Shaping a minibinder for a phage integrase SAM-like domain

One tyrosine stands out on this target: its ring offers a surface to pack against and its hydroxyl a hydrogen bond, right where a hydrophobic patch meets a polar rim. It belongs to a phage integrase SAM-like domain protein from Flavobacteriaceae. Every structure and outcome we will discuss is a prediction, with no affinity measurement behind it.

Here is the target: MKTNQTFTVIFFTRKSRSVANLLSIYVRITILGKRAEISLKRNIDAGQWDCIKGRGKGRSEEIRNLNAYLDQVQAKLLQCHGQLVQEDKIVSSNAIKMRFLGEDKVSRTLRDLIEYHNGNMVHVLKPGTMKNYYTTEKYLKRFLKSKYKQEDIHLKQLNYRFILDLEHYLT

And here is the starting binder: SDEEIEELKKKLEERKKFLKENFGIDADEFGIENADDPNESPLDRFKRMIAFVFYLDPKQELKELEAQ

Predicted structure:
């Protein structure tokens, strides 16, 4: 029987090696039978964990705060899934994990950086100032074609020399 | 929690050092209060984009978390 795998999120625990009776909390993301796991860097006493519900037991403030956090993690993972779908990207458990951790920013390009900045600042800066940022984007694209013979570069290629070369180009 | 806030502050200081050491960018010079300068150079606008993504936006997220 082949299970039709939709996007699922469960919380689970593992024993802590350093403290007896302490559990470390993890989340598992499953898409199409492939899974990815993330450490939430949070602990709970073994007697306080409900392994069937994937939540903390009881009504103490500590447990309520933990469960609210787990709800927020689940909501954010669903949001990451929706973002990848809307961007028409490959939606895998690892892609969702990388988006959730912000580690897909490590593989981001200069275009992604500019789009992120300008998208956030269009609601903050005056329209005249935003026009200058769009012009700066045009200069950066021309510089990349001139110096690197490319339309875009990976952020890992940005360094102090890149800044100096850009300064020279703009002067 | 207070422990999470202190860890995030430590990570933000590491990012600020990273920007200085790897790009020569003093991220504190690029706050929102001076972002609407029509005479800012294209180079400084690029530096501001970098500082925003790596430091100032995460710093604002921390400020909002502290206010909760």
């Amino acid at each position: 029987m082949k299970t039709n795998q939709t996007f699922t999120v469960i919380f689970f625990t593992r024993k802590s090696r350093s403290v007896a009776n302490l559990l470390s909390i993890y989340v598992r993301i499953t898409i199409l039978g492939k899974r990815a796991e993330i450490s939430l860097k949070r602990n709970i006493d073994a007697g306080q964990w409900d392994c069937i519900k994937g939540r903390g037991k009881g009504r103490s403030e500590e447990i309520r705060n933990l469960n609210a956090y787990l709800d927020q993690v689940q909501a954010k993972l669903l949001q990451c899934h929706g973002q990848l779908v809307q961007e028409d990207k490959i939606v895998s458990s690892n892609a969702i994990k990388m988006r959730f951790l912000g580690e897909d920013k490590v593989s981001r390009t200069l275009r992604d950086l500019i789009e992120y900045h300008n998208g956030n600042m269009v609601h903050v800066l005056k329209p005249g100032t935003m026009k200058n940022y769009y012009t700066t984007e045009k200069y950066l694209k021309r510089f990349l074609k001139s110096k690197y013979k490319q339309e875009d570069i990976h952020l890992k290629q940005l360094n102090y020399r890149f800044i100096l070369d850009l300064e020279h180009y703009l002067t | 929690s207070d422990e999470e806030i202190e860890e995030l502050k430590k990570k933000l200081e590491e990012r600020k050092k990273f920007l200085k050491e790897n790009f020569g960018i003093d991220a504190d010079e690029f706050g929102i209060e001076n972002a609407d300068d029509p005479n800012e150079s294209p180079l400084d606008r690029f530096k501001r984009m970098i500082a925003f993504v790596f430091y100032l936006d995460p710093k604002q997220e921390l400020k909002e978390l502290e206010a909760q």

The binder has 68 residues, so any residue numbered above 100 is the target's. The binder's second helix lays Phe46, Met49 and Phe52 across the site, with Arg48 bonding to that tyrosine, Tyr133. A loop reaches Lys126, and the first helix ends beside Leu158. Each step makes replacements in the template, the best design so far, and they carry forward only if the variant comes out ahead.

We begin with Lys47→Tyr + Met49→Asn. Lys47 only grazes Ile163, while Met49 rests against Ile114, His117, Tyr133 and Thr136. The pair is predicted to be severely damaging, and no reliable pose emerges. A short polar amide is probably a poor substitute for methionine in that largely hydrophobic spot.

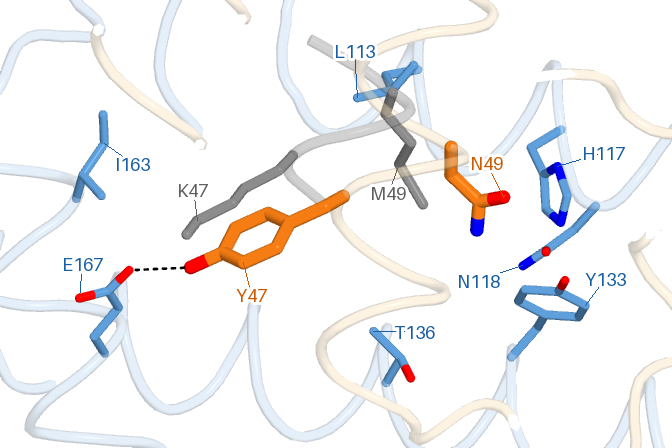
Lys47→Tyr + Met49→Asn near His117, Tyr133 and Ile163, with old side chains gray, new ones orange and target residues blue. Only one of the repeated predictions is pictured each time, with dashes for its possible hydrogen bonds; the text goes by what most predictions agree on, which may be fewer bonds.

Next comes Pro42→Ala + Phe52→Trp + Phe54→Tyr. Pro42 touches Tyr139 and Leu170, Phe52 covers Tyr116, His117, Asn120 and Met121, and Phe54 meets Leu155. The prediction is about level. Tryptophan keeps the same partners, suggesting room for a larger ring, while Ala42 loses Leu170 and Tyr54 shifts to Leu113.

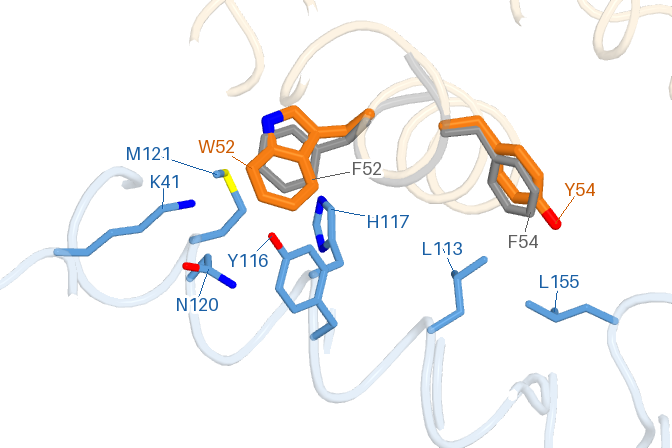
Phe52→Trp + Phe54→Tyr beside Leu113, Tyr116, Met121 and Leu155.

Now take Arg15→Asn + Gly31→Ser, in the first helix and the loop, where neither residue steadily touches the target. The variant comes out ahead in the prediction and becomes the template. The new residues make no steady contact either, so their contacts cannot explain the gain.

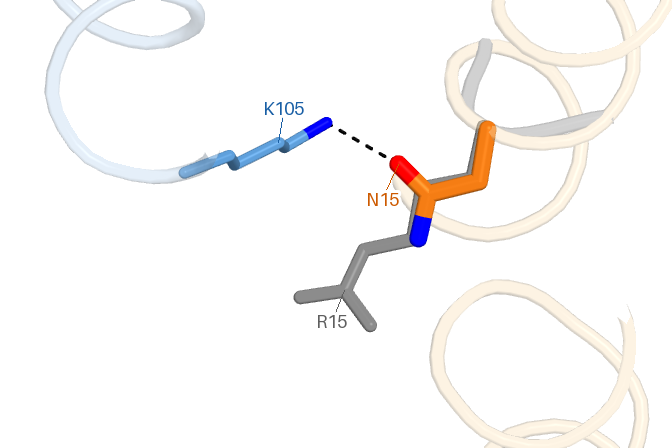
Arg15→Asn, shown with the target's Lys105.

In Phe23→Leu + Arg48→Met + Val53→Pro, Phe23 starts against Leu158 and Asn159, Arg48 bonds to Tyr133, and Val53 touches Leu113. These replacements are predicted to be tolerated, without gain. Leu23 keeps its neighbours, Met48 leans on His117 and Tyr133, and Pro53 adds Tyr116. Extra packing may offset the hydrogen bonds Tyr133 loses to Arg48 and Glu40.

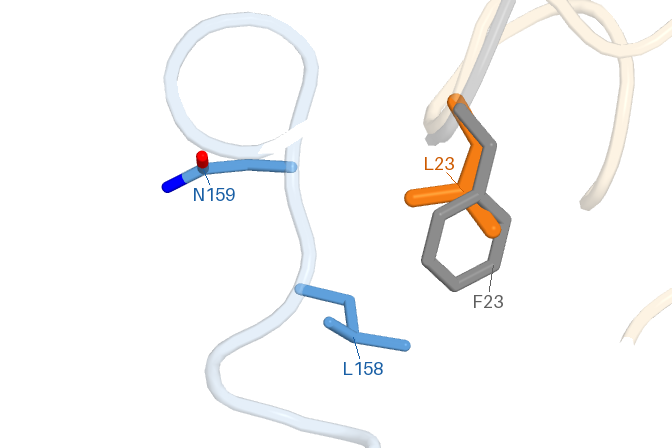
Phe23→Leu next to Leu158 and Asn159.

Consider Lys47→Asp + Asp57→Pro. Lys47 brushes Ile163, and Asp57 both touches and hydrogen-bonds to Tyr116. Predicted affinity falls steeply, leaving no dependable pose. Proline cannot supply that bond and may distort the helix, though the charge reversal at 47 could also matter.

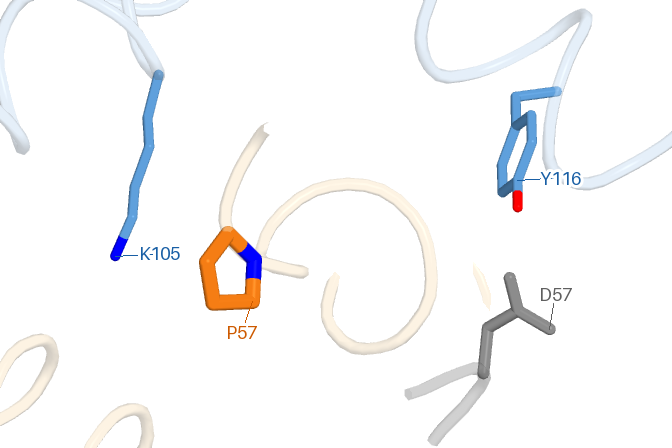
Asp57→Pro with Tyr116 and Lys105.

The next step is Phe23→Tyr + Ala35→Met + Asp37→Gln. Phe23 lies on Leu158 and Asn159; in the loop, Ala35 skims the Met121 region and Asp37 skims Thr129. This comes out behind in the prediction. Tyr23 bonds to the Leu158 backbone and Met35 reaches His117 and Met121, but Glu40 and Arg48 lose their bonds to Tyr133. Perhaps the bulkier loop displaces them.

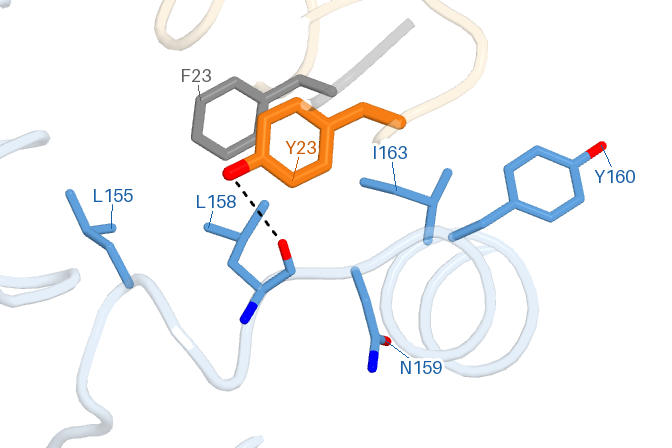
Phe23→Tyr among Leu158, Asn159 and Tyr160.

Then we have Phe23→Ser + Ile32→Leu + Met49→Ile. Phe23 again contacts Leu158 and Asn159, Ile32 meets Met121, and Met49 sits against Ile114, His117 and Tyr133. Predicted affinity rises, and this becomes the template. Ser23 and the neighbouring Asn22 now bond to the Leu158 backbone, Ile49 adds Leu113, and Leu32 eases away from Met121. Either the new bonds or a snugger fit of the branched isoleucine could be responsible.

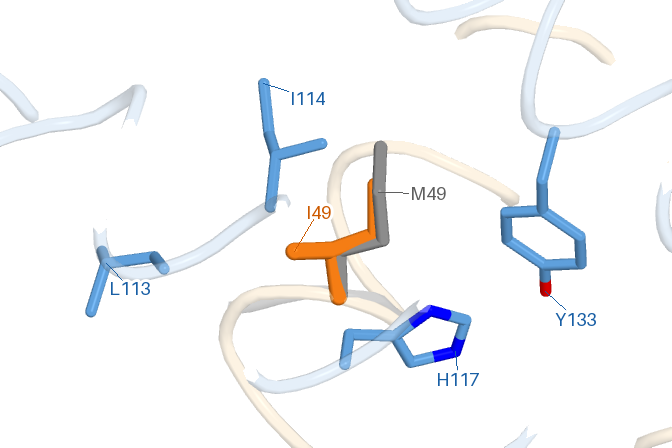
Met49→Ile amid Leu113, Ile114, His117 and Tyr133.

What about Glu21→Arg + Arg45→Lys? Glu21 hardly reaches Tyr160, whereas Arg45 lies along Asn132, Tyr133 and Thr136. Predicted affinity is essentially unchanged. Arg21 has no steady partner, and Lys45 retains Asn132 and Tyr133, so another long, flexible cation seems to serve.

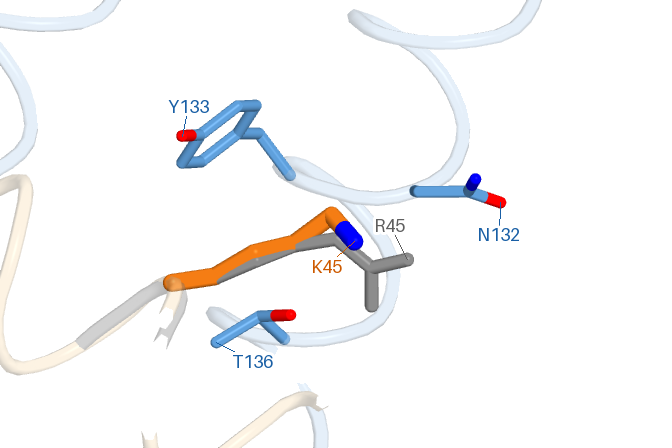
Arg45→Lys alongside Asn132, Tyr133 and Thr136.

We turn to Asp36→His + Arg48→Tyr. Asp36 nestles against Leu125 and Lys126, bonding to the Lys126 backbone and to Thr129, and Arg48 bonds to Tyr133. The combination is predicted to be damaging. His36 keeps only Leu125, and Tyr48 trades its bond for packing on His117 and Tyr133. Met48 made a similar trade in a tolerated variant, which points toward the loss of aspartate, a compact hydrogen-bond acceptor.

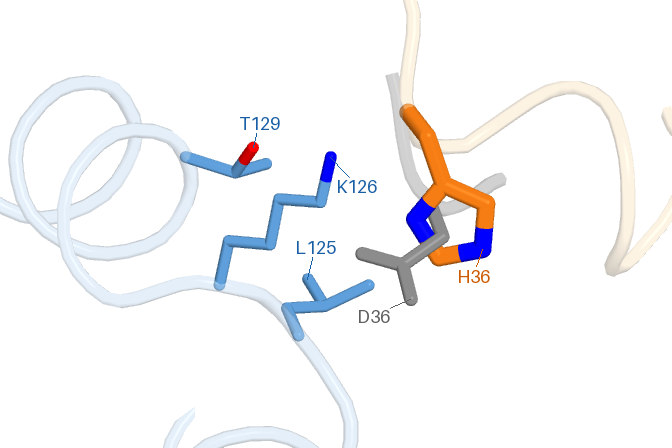
Asp36→His by Leu125, Lys126 and Thr129.

Now Ser23→Tyr + Ala35→Glu + Ile49→Lys. Ser23 bonds to the Leu158 backbone, Ala35 makes only glancing contacts, and Ile49 sits among Leu113, Ile114, His117 and Tyr133. The variant comes out far behind in the prediction, with no trustworthy pose. Burying a charge at 49 is a plausible cause, although it is not tested alone.

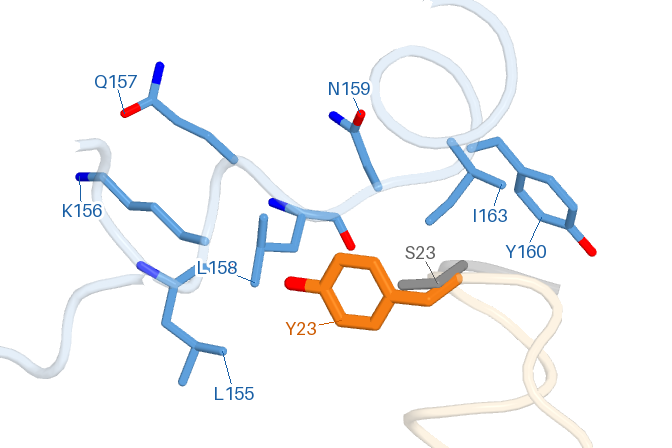
Ser23→Tyr near Leu158, Asn159 and Tyr160.

With Ile49→Met + Phe52→Gln, we change that same isoleucine and the ring spanning Tyr116, His117, Asn120 and Met121. Predicted affinity falls sharply. Met49 lacks the Leu113 contact, and Gln52 holds only His117. Since methionine served in earlier templates, the missing aromatic face probably accounts for much of the loss.

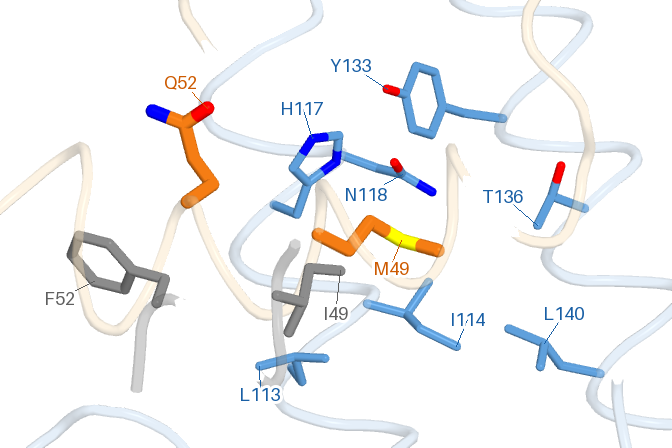
Ile49→Met + Phe52→Gln with Leu113, Ile114, His117 and Tyr133.

Next is Gly24→Leu + Leu32→Phe + Gln68→Arg. Gly24 lightly touches Tyr160, Leu32 lightly touches Met121, and Gln68 has no steady partner. The set is predicted to be very damaging. Leu24 finds Ile163 and the other two make no steady contact, while Asn22 and Ser23 lose their bonds to Leu158. Glycine may permit a turn that positions them.

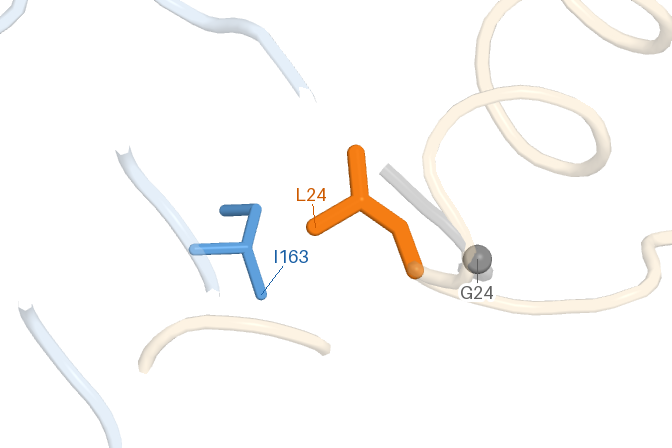
Gly24→Leu beside Ile163.

Take Asp36→Tyr + Arg45→His + Gln68→Met. Asp36 bonds to Lys126 and Thr129, Arg45 runs past Asn132, Tyr133 and Thr136, and Gln68 is unengaged. Predicted affinity falls a long way, and the binder cannot be placed with confidence. Losing the aspartate's bonds is again a reasonable suspect, possibly compounded by histidine at 45.

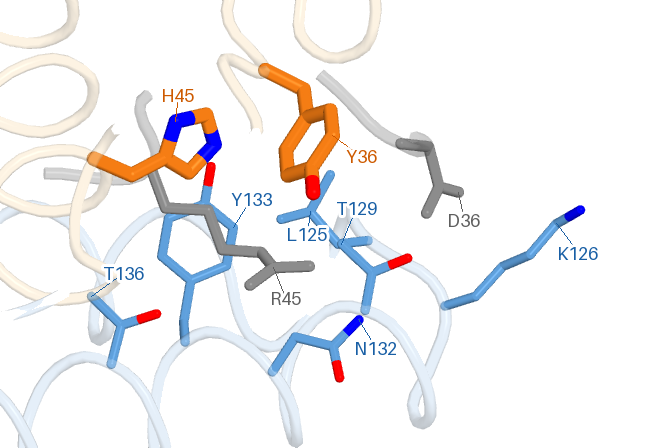
Asp36→Tyr + Arg45→His near Lys126, Thr129, Asn132 and Tyr133.

Phe52→Gly + Asp57→Glu changes two partners of Tyr116, one a packing ring and the other a hydrogen-bonding carboxylate. In the prediction it comes out far behind. Gly52 makes no steady contact, and Glu57 merely skims the surface. Glycine likely leaves the patch uncovered and loosens the helix too.

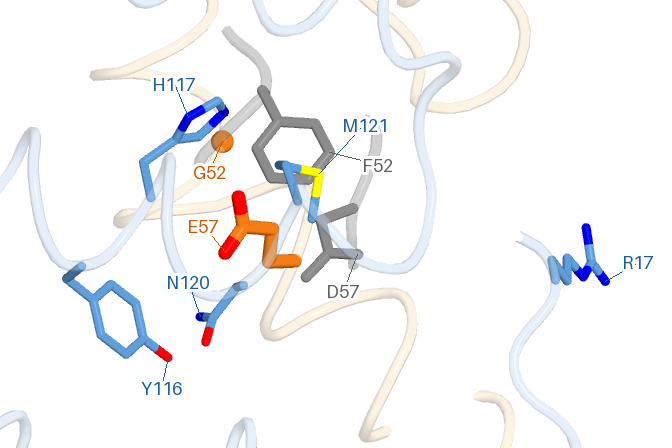
Phe52→Gly + Asp57→Glu facing Tyr116, His117, Asn120 and Met121.

We move to Phe46→Ile + Arg48→Met + Ile49→Phe. Phe46 is surrounded by Leu110, Leu140, Phe162, Ile163 and Leu166, Arg48 bonds to Tyr133, and Ile49 reaches from Leu113 to Tyr133. Predicted affinity falls. Ile46 loses Leu110, Phe162 and Ile163, Met48 packs instead of bonding, and Phe49 loses Leu113. All three are hydrophobic, so shape appears to matter as well.

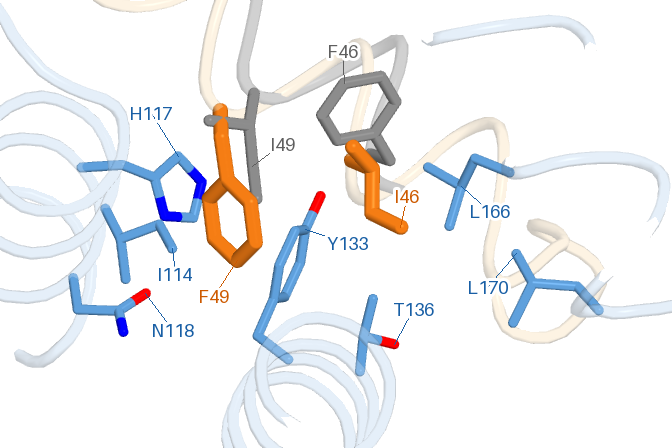
Phe46→Ile + Ile49→Phe among Ile114, His117, Tyr133 and Leu166.

In Glu4→Lys + Ser23→Ala + Phe46→Met, Glu4 has no steady contact, Ser23 bonds to Leu158, and Phe46 fills the pocket just described. This variant comes out behind in the prediction. Ala23 has no hydroxyl to bond with, and Met46 misses Phe162 and Ile163. Either loss could explain it.

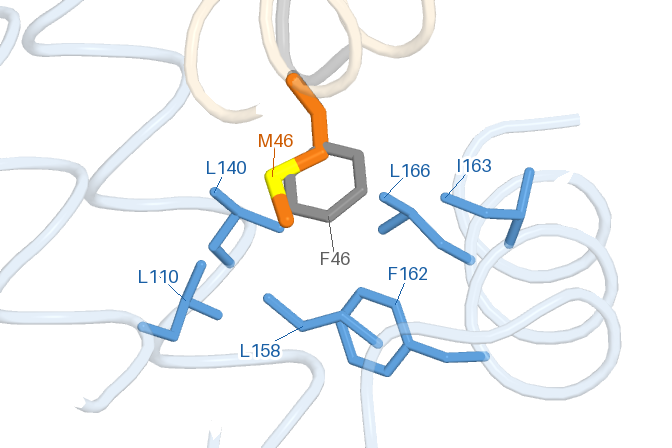
Phe46→Met with Leu110, Leu140, Phe162, Ile163 and Leu166.

Now consider Arg45→His + Ile50→Gln. Arg45 contacts Asn132, Tyr133 and Thr136, while Ile50 grazes Leu110, Leu113 and Leu158. The pair is predicted to be damaging. His45 keeps those partners and even bonds to Thr136, but Glu40 loses its bond to Tyr133. Gln50 also puts an amide beside hydrophobic residues, which may be costly.

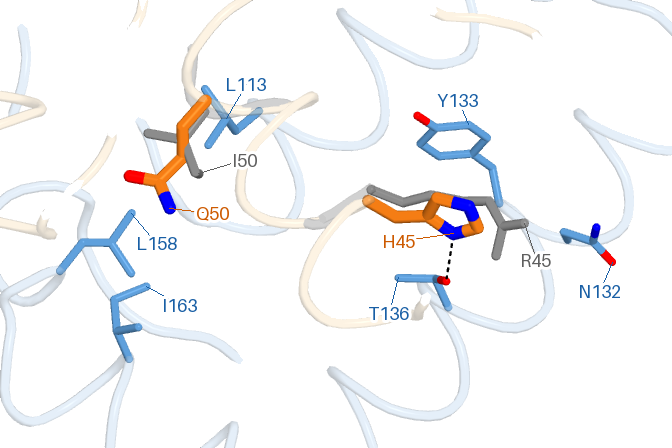
Arg45→His + Ile50→Gln near Leu113, Tyr133, Thr136 and Leu158.

Arg45→Tyr + Gln68→Ala alters the same arginine on the Asn132 rim, along with the uninvolved terminal glutamine. Predicted affinity falls. Tyr45 keeps its neighbours and bonds to Asn132, yet the Glu40 bond to Tyr133 disappears again. An earlier variant lost that bond at no net cost, so the contacts leave this partly unexplained; the positive charge at 45 may matter.

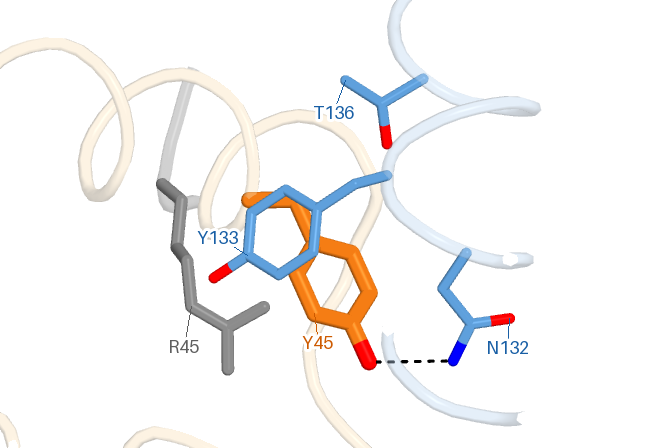
Arg45→Tyr against Asn132, Tyr133 and Thr136.

The best design overall therefore carries Arg15→Asn + Gly31→Ser from the third step and Phe23→Ser + Ile32→Leu + Met49→Ile from the seventh. It comes out ahead of the start in the prediction, with a confidently modelled interface.

Its sequence is: SDEEIEELKKKLEENKKFLKENSGIDADEFSLENADDPNESPLDRFKRIIAFVFYLDPKQELKELEAQ

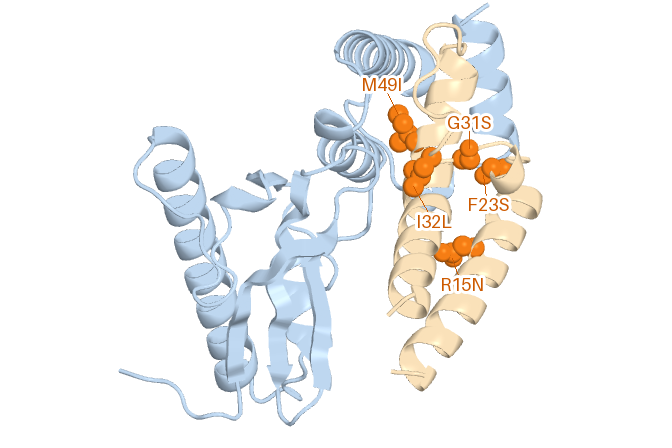
The whole final complex, with the target pale blue, the binder pale orange and side chains that differ from the start as orange spheres.

So what does this target want? Because replacements always came in groups, each preference is an inference. The predictions favor a helix with three hydrophobic anchors: phenylalanine at 46, reaching Phe162 and Ile163; isoleucine, or else methionine, at 49, between Ile114 and Tyr133; and phenylalanine or tryptophan at 52, over Tyr116 and Met121.

Around those anchors, they favor aspartate at 36 for Lys126 and Thr129, aspartate at 57 for Tyr116, and serine at 23 for the Leu158 backbone, followed by glycine at 24. Arginine or lysine suits 45, and arginine at 48 bonds to Tyr133, though methionine can be tolerated there. They disfavor polar or charged side chains at 49, giving up the ring at 46 or 52, and introducing rings at 36 or 45, even where a new hydrogen bond comes with the ring.